# Swapping residues in a nanobody against a DUF3617 family protein

The target is a DUF3617 family protein from Sphingomonadales.

Target sequence: MAAAVAGTLLLAPAAAQSPSMAMLGTLQTGQWDIRYREGSAATRLCVRTGREFIQLKHGGAGACSRFVVEDAPGMVTVQYTCRGNGYGRTSIRRETPALVQIESQGIADGQPFALTAEARRTGACR

Starting nanobody, numbered sequentially along the chain: EVQLVESGGGLVQAGGSLRLSCVASGITLGDNLKAWYRQPPGNERDWVATILADMTKYADSVKGRFTVSRDNAKNTLYLQMNSLEPEDTATYYCWDPKRKIWGQGTLVTVSS

Modelled complex:
Amino acid sequence: MAAAVAGTLLLAPAAAQSPSMAMLGTLQTGQWDIRYREGSAATRLCVRTGREFIQLKHGGAGACSRFVVEDAPGMVTVQYTCRGNGYGRTSIRRETPALVQIESQGIADGQPFALTAEARRTGACR
Amino acid sequence: EVQLVESGGGLVQAGGSLRLSCVASGITLGDNLKAWYRQPPGNERDWVATILADMTKYADSVKGRFTVSRDNAKNTLYLQMNSLEPEDTATYYCWDPKRKIWGQGTLVTVSS
Repeated sequence: MAAAVAGTLLLAPAAAQSPSMAMLGTLQTGQWDIRYREGSAATRLCVRTGREFIQLKHGGAGACSRFVVEDAPGMVTVQYTCRGNGYGRTSIRRETPALVQIESQGIADGQPFALTAEARRTGACR
Repeated sequence: EVQLVESGGGLVQAGGSLRLSCVASGITLGDNLKAWYRQPPGNERDWVATILADMTKYADSVKGRFTVSRDNAKNTLYLQMNSLEPEDTATYYCWDPKRKIWGQGTLVTVSS
């Protein structure tokens, strides 16, 4: 009689388990220039999968675990934890396959951070 | 008109407790990062605690004594301060790093 409760809670999560972060795979590969709103020096990034945008503050793919919070055609949000150096939460919004807007916030090197960046593909990786 | 307004400060004896509130208006706290800082008299602002979604982190000087939390239904950030010491005397501020907005502060005085 009371078994119906579990069925209703689980129906939506199955659809949410589509291929992880598929939108990032739609981004063009190559060199991307990253410009930060807070005035930090612009950086360059060689993009192969699109996942390179997740940890801009914490650097590459070090010892950080990731959890996908939102996975939509135009927007991906990932929460990540870097053992020994805090954590972050990054949202990547695709404007075109060559242009994304990135918001990332968290703790790095013992200090809170919040960054907003625009990344644009500029050519082949060198 | 985005504002952060702190309250709950006051005079308290060492060993006592206070709970500070930071009410946000013009924005929804949501899951975005918020922080507590404090400025002791004659000193710089020091980081105290951060909350981002369910993740929290504390300065070593307050770890175990202070707890940051959030009530999204009331659009309010909290700082529970226990086992207060005279060195905790400061003006306490909440901070929104994304919008670079400080509250006006609430004074906490801890007497011996």

All structures here, and the effect of every swap, come from prediction rather than measurement.

## Round 1: L33→A

The L33→A form of the binder is predicted to grip the target less tightly than the starting design. L33, in CDR1, lies against target Q105 and G106 and makes a backbone hydrogen bond to Q105. Alanine keeps the backbone groups, so the likely cost is lost side-chain packing, although the variant has no reliable pose to check this against.

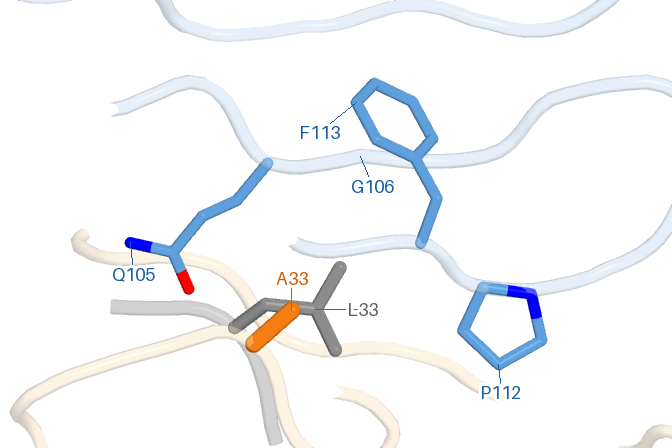
L33→A near target Q105 and G106, with the old side chain gray, the new one orange and target residues blue. Only one of the repeated predictions is pictured each time, with dashes for its possible hydrogen bonds; a bond that most other predictions lack is treated as absent in the text.

## Round 2: L33→H

The computed effect of L33→H is unfavorable for binding. Histidine puts a polar, rigid ring where leucine meets target Q105 and G106. It may fit poorly so close to the target's backbone, but its placement is uncertain. The starting design remains the current lead.

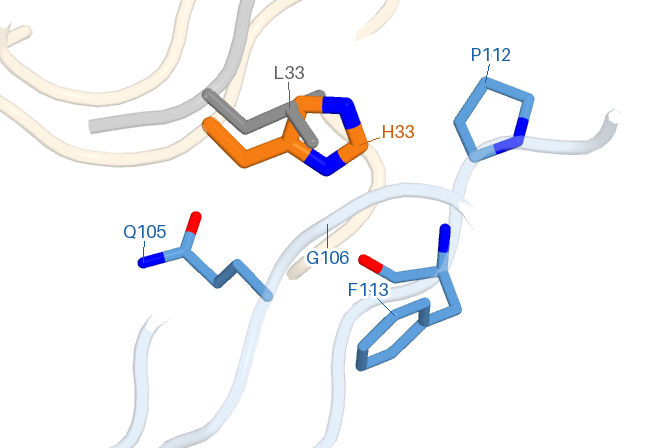
L33→H beside target Q105, G106, P112 and F113.

## Round 3: D31→Y, N32→F, L52→M, K98→I

Under these four swaps, predicted affinity moves downward. In the current lead, binder D31 and K98 form salt bridges with target R89 and E103 respectively, and binder N32 hydrogen-bonds to target Q105. Their replacements remove both charges and the amide, while methionine changes the CDR2 packing at position 52. Losing polar partners is a plausible cause, but no single swap can be blamed.

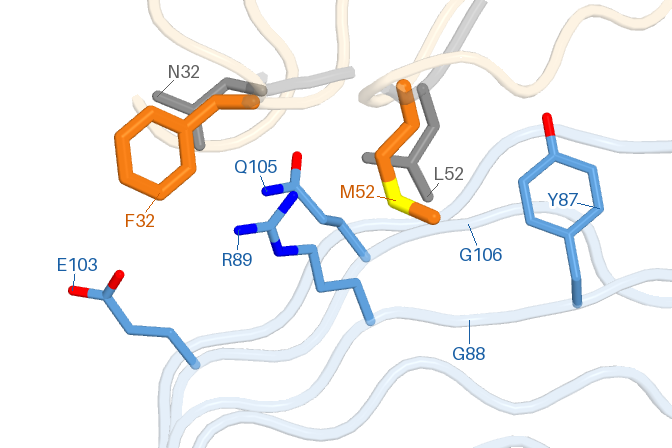
L52→M and N32→F with target Y87, R89 and Q105.

## Round 4: L52→Q, A53→E, M55→L, K57→V

With these CDR2 swaps in place, modelled binding is weaker than for the current lead. Binder L52 rests on target Y87, R89 and Q105, binder M55 on target Q79 and Y87, and binder K57 on target I107. Glutamine makes the first contact more polar, valine shortens the last, and E53 adds a charge at the rim. Without a dependable pose, their contributions stay unresolved.

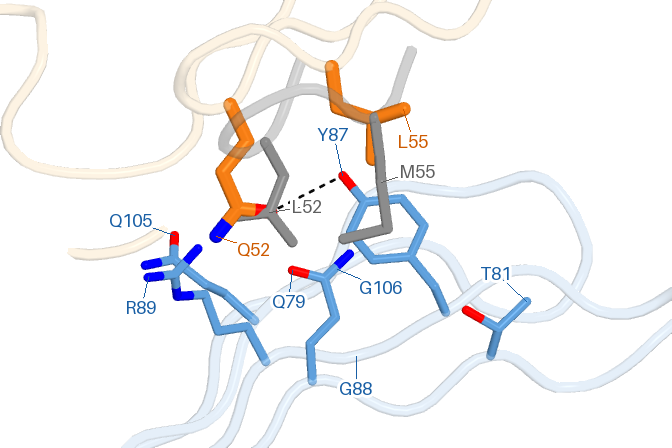
L52→Q and M55→L with target Q79, Y87, R89 and Q105.

## Round 5: D31→E, L52→Y, P97→T

This form of the binder is expected to hold the target less tightly. E31 keeps the charge that pairs with target R89 but lengthens its reach, and Y52 needs more room than leucine. Binder P97 only grazes target A114, though replacing it could loosen CDR3. Crowding and loop flexibility are both guesses, as the complex is not confidently placed.

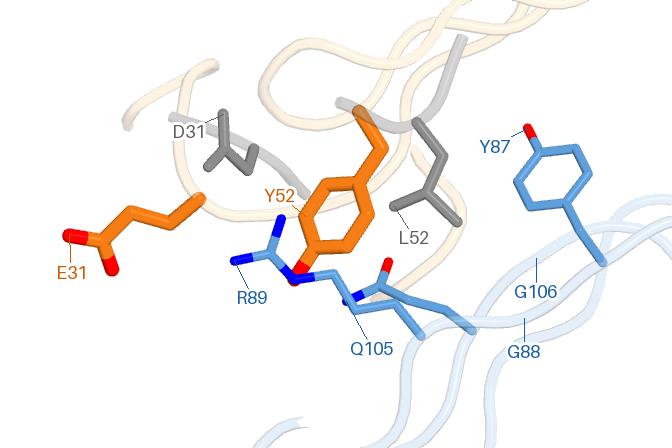
L52→Y and D31→E near target Y87, R89 and Q105.

## Round 6: L33→V

The predicted effect of L33→V is strongly favorable for binding. Valine keeps leucine's contacts: the backbone hydrogen bond to target Q105 and the packing against Q105 and G106. The differences appear elsewhere. Binder A35 now meets target P112, binder T50 gains a backbone hydrogen bond to target Y87, and binder K57 reaches target G86. The salt bridge from binder K98 to target E103 is lost.

A reasonable inference is that the shorter, beta-branched side chain lets the surfaces settle together while filling space that alanine leaves empty. That would also fit the result for the larger histidine. This variant becomes the current lead.

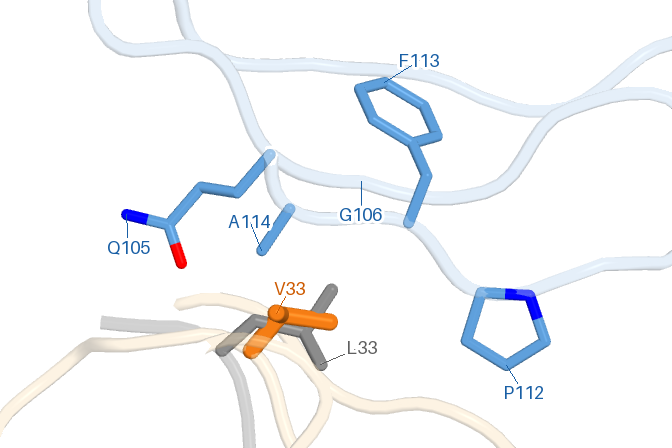
L33→V with target Q105, G106 and P112.

## Round 7: I51→F, L52→G, K100→N

Under these swaps, computed affinity drops sharply. Glycine removes the side chain with which binder L52 covers target Y87, G88 and Q105, and it makes CDR2 more flexible. That is the most obvious loss, but I51→F and K100→N could also matter, even though both original residues only brush the target.

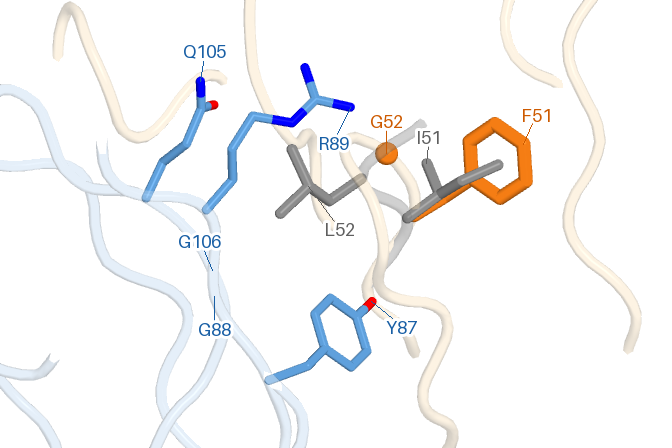
L52→G and I51→F, laid onto the earlier design's pose, near target Y87, G88 and Q105.

## Round 8: V33→L, A35→G, K100→P

With this trio in place, predicted binding is much weaker than for the current lead. V33→L undoes the gain from round 6, which may be explanation enough. In addition, G35 lacks the methyl group that touches target P112, and P100 constrains the CDR3 backbone.

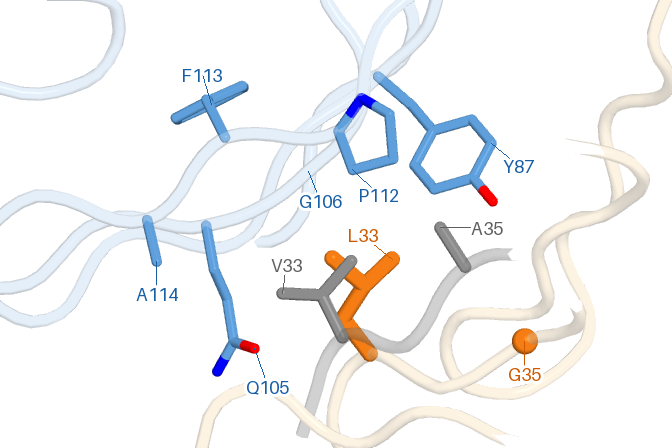
V33→L and A35→G with target Q105, G106 and P112.

## Round 9: N32→D, V33→L, L52→V

This form is predicted to grip the target far less tightly. Leucine again returns to position 33, so the other swaps are hard to judge. D32 gives up the side-chain hydrogen-bond donor next to target Q105, and V52 has less reach toward target Y87 and G88. No trustworthy pose shows whether either matters.

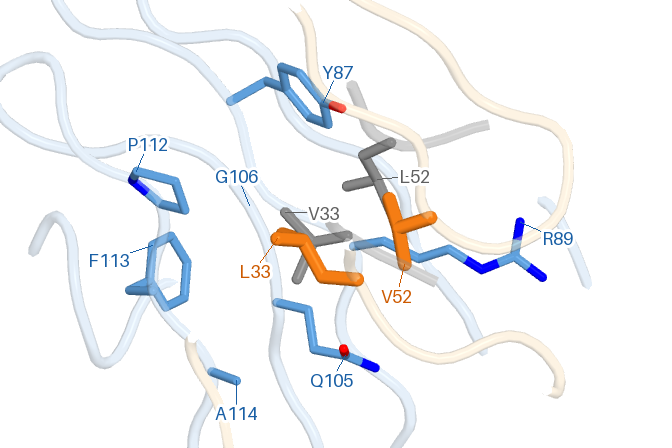
V33→L and L52→V with target Y87, Q105 and G106.

## Round 10: T50→Y, L52→M, T56→G, P97→Y

The modelled effect of this set is strongly unfavorable for binding. In the current lead, binder T50 sits against target I107 and has a backbone hydrogen bond to target Y87, while binder P97 rests on target F113. Tyrosines may be too bulky for these spots, and G56 may loosen CDR2. The L52→M swap again comes in a group, so its own effect is unknown.

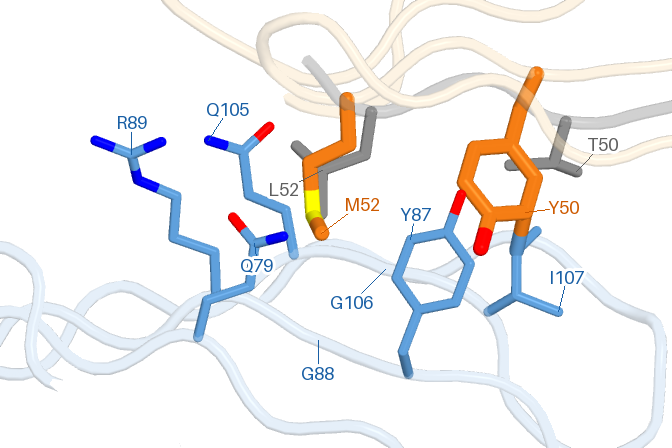
L52→M and T50→Y near target Y87, Q105 and I107.

## Round 11: K34→Y, A53→N, M55→F, K98→W

Under these swaps, predicted affinity moves upward. Binder K98 had been only skimming target E103 and A114. Tryptophan spreads across target E103, S104, Q105, A114 and L115 and hydrogen-bonds to Q105. An indole suits such a stretch of strands, since it offers both a broad face and an NH donor.

Binder Y34 makes no lasting contact and N53 stays peripheral. F55 still lies on target Y87, but loses methionine's backbone bond to it and the packing on target Q79. In the framework, Y37 gains a hydrogen bond to target Q111, and W47 trades packing on target I107 and P112 for a bond to the G110 backbone. W98 looks like the main contributor, though this round does not isolate it. All four swaps carry forward.

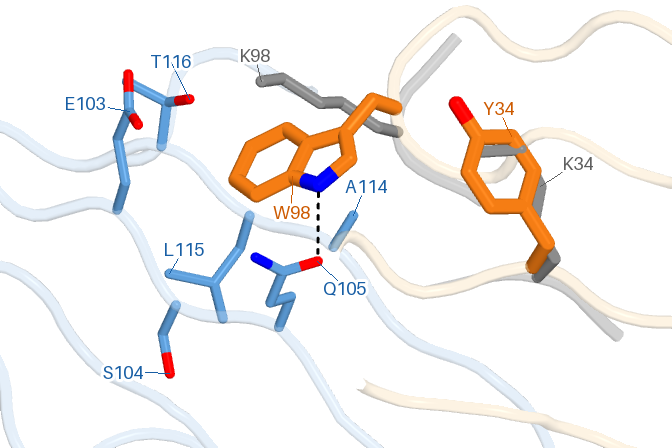
K98→W and K34→Y with target E103, Q105, A114 and L115.

## Round 12: D31→N, N32→D, V33→L

With these CDR1 swaps in place, binding is expected to be much weaker than for the current lead. Binder N32 hydrogen-bonds to target R89 and Q105 in that design, and aspartate could disturb the arrangement. However, V33→L is present too and is already a likely liability, so little can be concluded about positions 31 and 32.

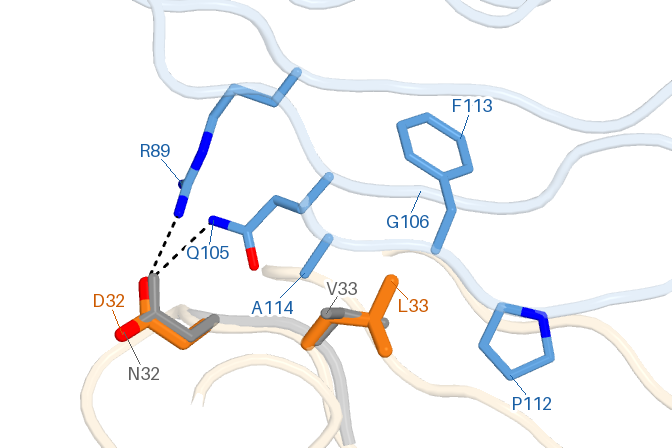
V33→L and N32→D near target R89, Q105 and P112.

## Round 13: K100→E

The K100→E form is predicted to hold the target far less tightly. The contacts do not explain this, since binder K100 only brushes target A114 and the variant cannot be placed reliably. Reversing the charge might repel acidic target residues or change the shape of CDR3.

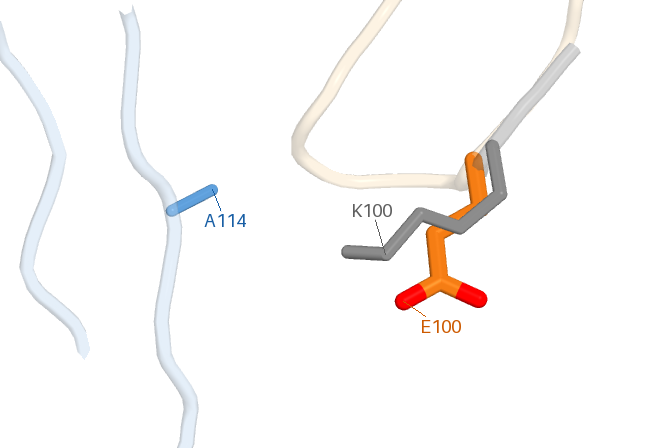
K100→E beside target A114.

## Round 14: N53→A, F55→M, W98→K

The computed effect of these reversions is unfavorable for binding. Binder M55 recovers its packing on target Q79 and its backbone bond to target Y87, but K98 gives up the tryptophan's broad footprint. Of the round 11 swaps only Y34 remains, so it does not appear to account for that gain alone. The current lead is unchanged.

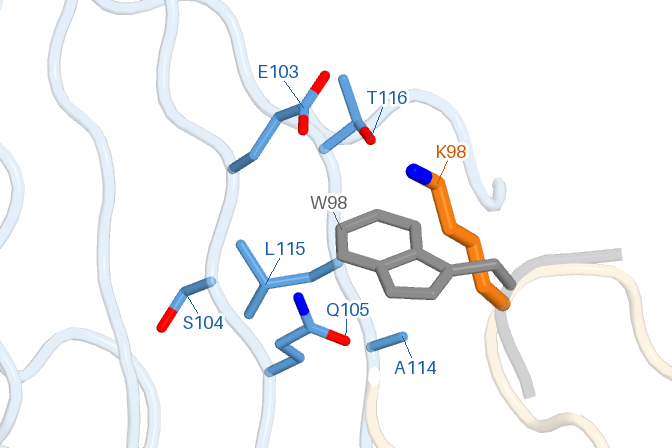
W98→K with target E103, Q105, A114 and L115.

## Round 15: T50→I, L52→R, F55→L

Under these swaps, modelled affinity falls steeply. Binder T50 in the current lead touches target I107 and P112 and hydrogen-bonds to the backbone of target G110, and isoleucine has no hydroxyl to offer. R52 puts a long, charged chain where leucine meets target G88 and Q105, close to the target's own R89. Either could be costly, and the effect of L55 cannot be separated from theirs.

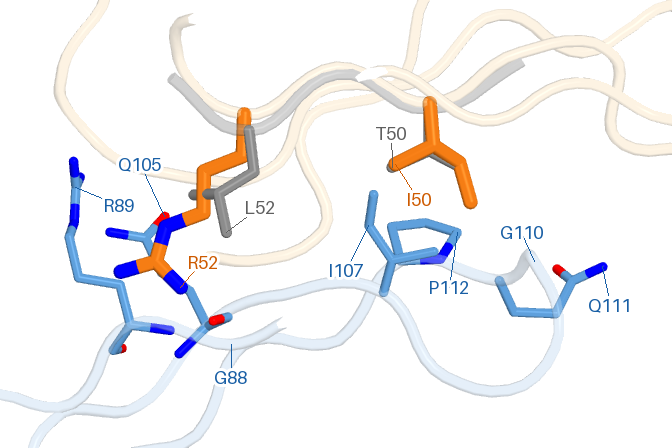
L52→R and T50→I, laid onto the earlier design's pose, with target R89, Q105, I107 and G110.

## Round 16: T28→A, D31→N, F55→L

With these swaps in place, predicted binding is stronger than for the current lead. Binder L55 packs against target Q79 as well as Y87 and restores the backbone hydrogen bond to Y87, suggesting that an aliphatic chain fits here more easily than a ring. Binder N31 keeps the backbone bond to target R89 without needing a charge, and A28 makes no steady contact.

Binder W47 returns to target I107 and P112, while the framework hydrogen bonds to target G110 and Q111 disappear. L55 offers the clearest structural explanation, but the credit belongs to the group, which becomes the current lead. Both L55 and N31 appeared earlier in losing sets, so a poor combination need not rule out its members.

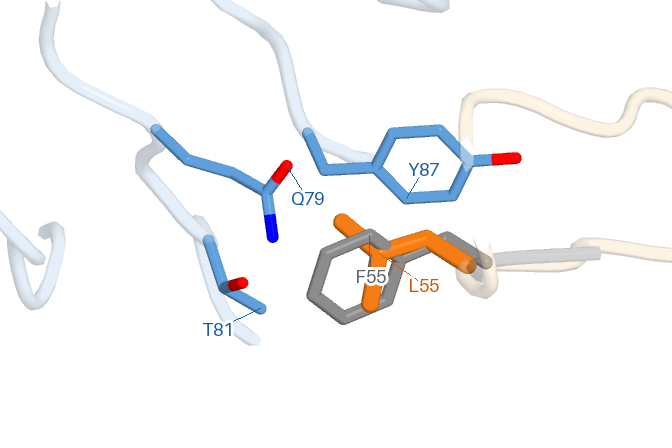
F55→L with target Q79, T81 and Y87.

## Round 17: W98→K

The W98→K form is predicted to grip the target far less tightly. Binder W98 covers target E103, Q105, A114 and L115 and hydrogen-bonds to Q105. Lysine merely grazes A114 and does not recover the starting design's salt bridge with E103. Because this swap comes alone, it isolates the value of tryptophan, and W98 stays.

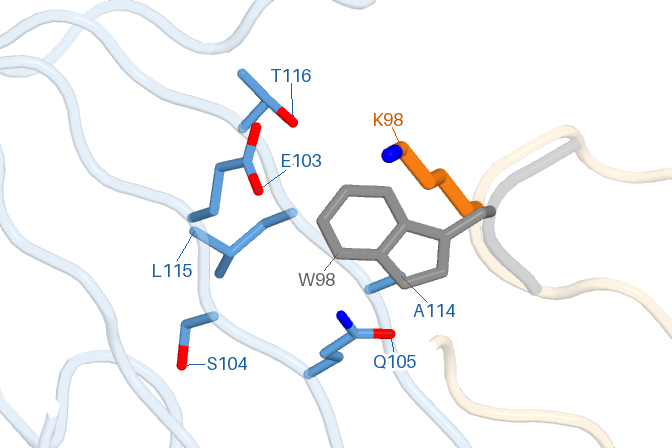
W98→K beside target E103, Q105, A114 and L115.

## What the predictions favor against this target

The best design is the one from round 16, with far better predicted binding than the start and a confidently modelled interface. It carries T28→A, D31→N, L33→V, K34→Y, A53→N, M55→L and K98→W.

Final sequence: EVQLVESGGGLVQAGGSLRLSCVASGIALGNNVYAWYRQPPGNERDWVATILNDLTKYADSVKGRFTVSRDNAKNTLYLQMNSLEPEDTATYYCWDPWRKIWGQGTLVTVSS

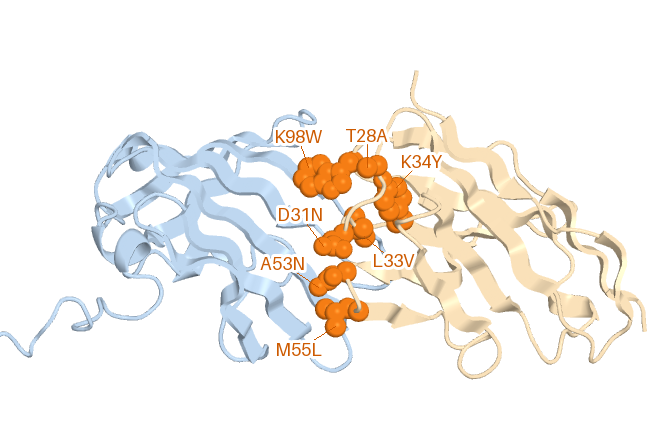
The final complex, with the target pale blue, the binder pale orange and side chains that differ from the start as orange spheres.

The predictions favor a binder that fits closely against the target's strands around Y87 and Q105 and the loop from I107 to P112. The firmest preferences, each supported by a single swap, are a compact, branched valine at binder position 33 and a broad tryptophan at 98. Neither starting salt bridge survives, so packing and hydrogen bonds appear to carry this interface.

With less certainty, the models favor binder N32 as a partner for target Q105, a small T50, and leucines at 52 and 55 around target Y87. Binder A35, Y37, W47 and K57 cover the target loop, while positions 31, 33, 50 and 55 take part in backbone hydrogen bonds.

The predictions argue against alanine, histidine or leucine at binder position 33, lysine at 98 and glutamate at 100. Every set that changes T50 or L52 also fares worse, so both are sensible to keep, although neither is tested alone.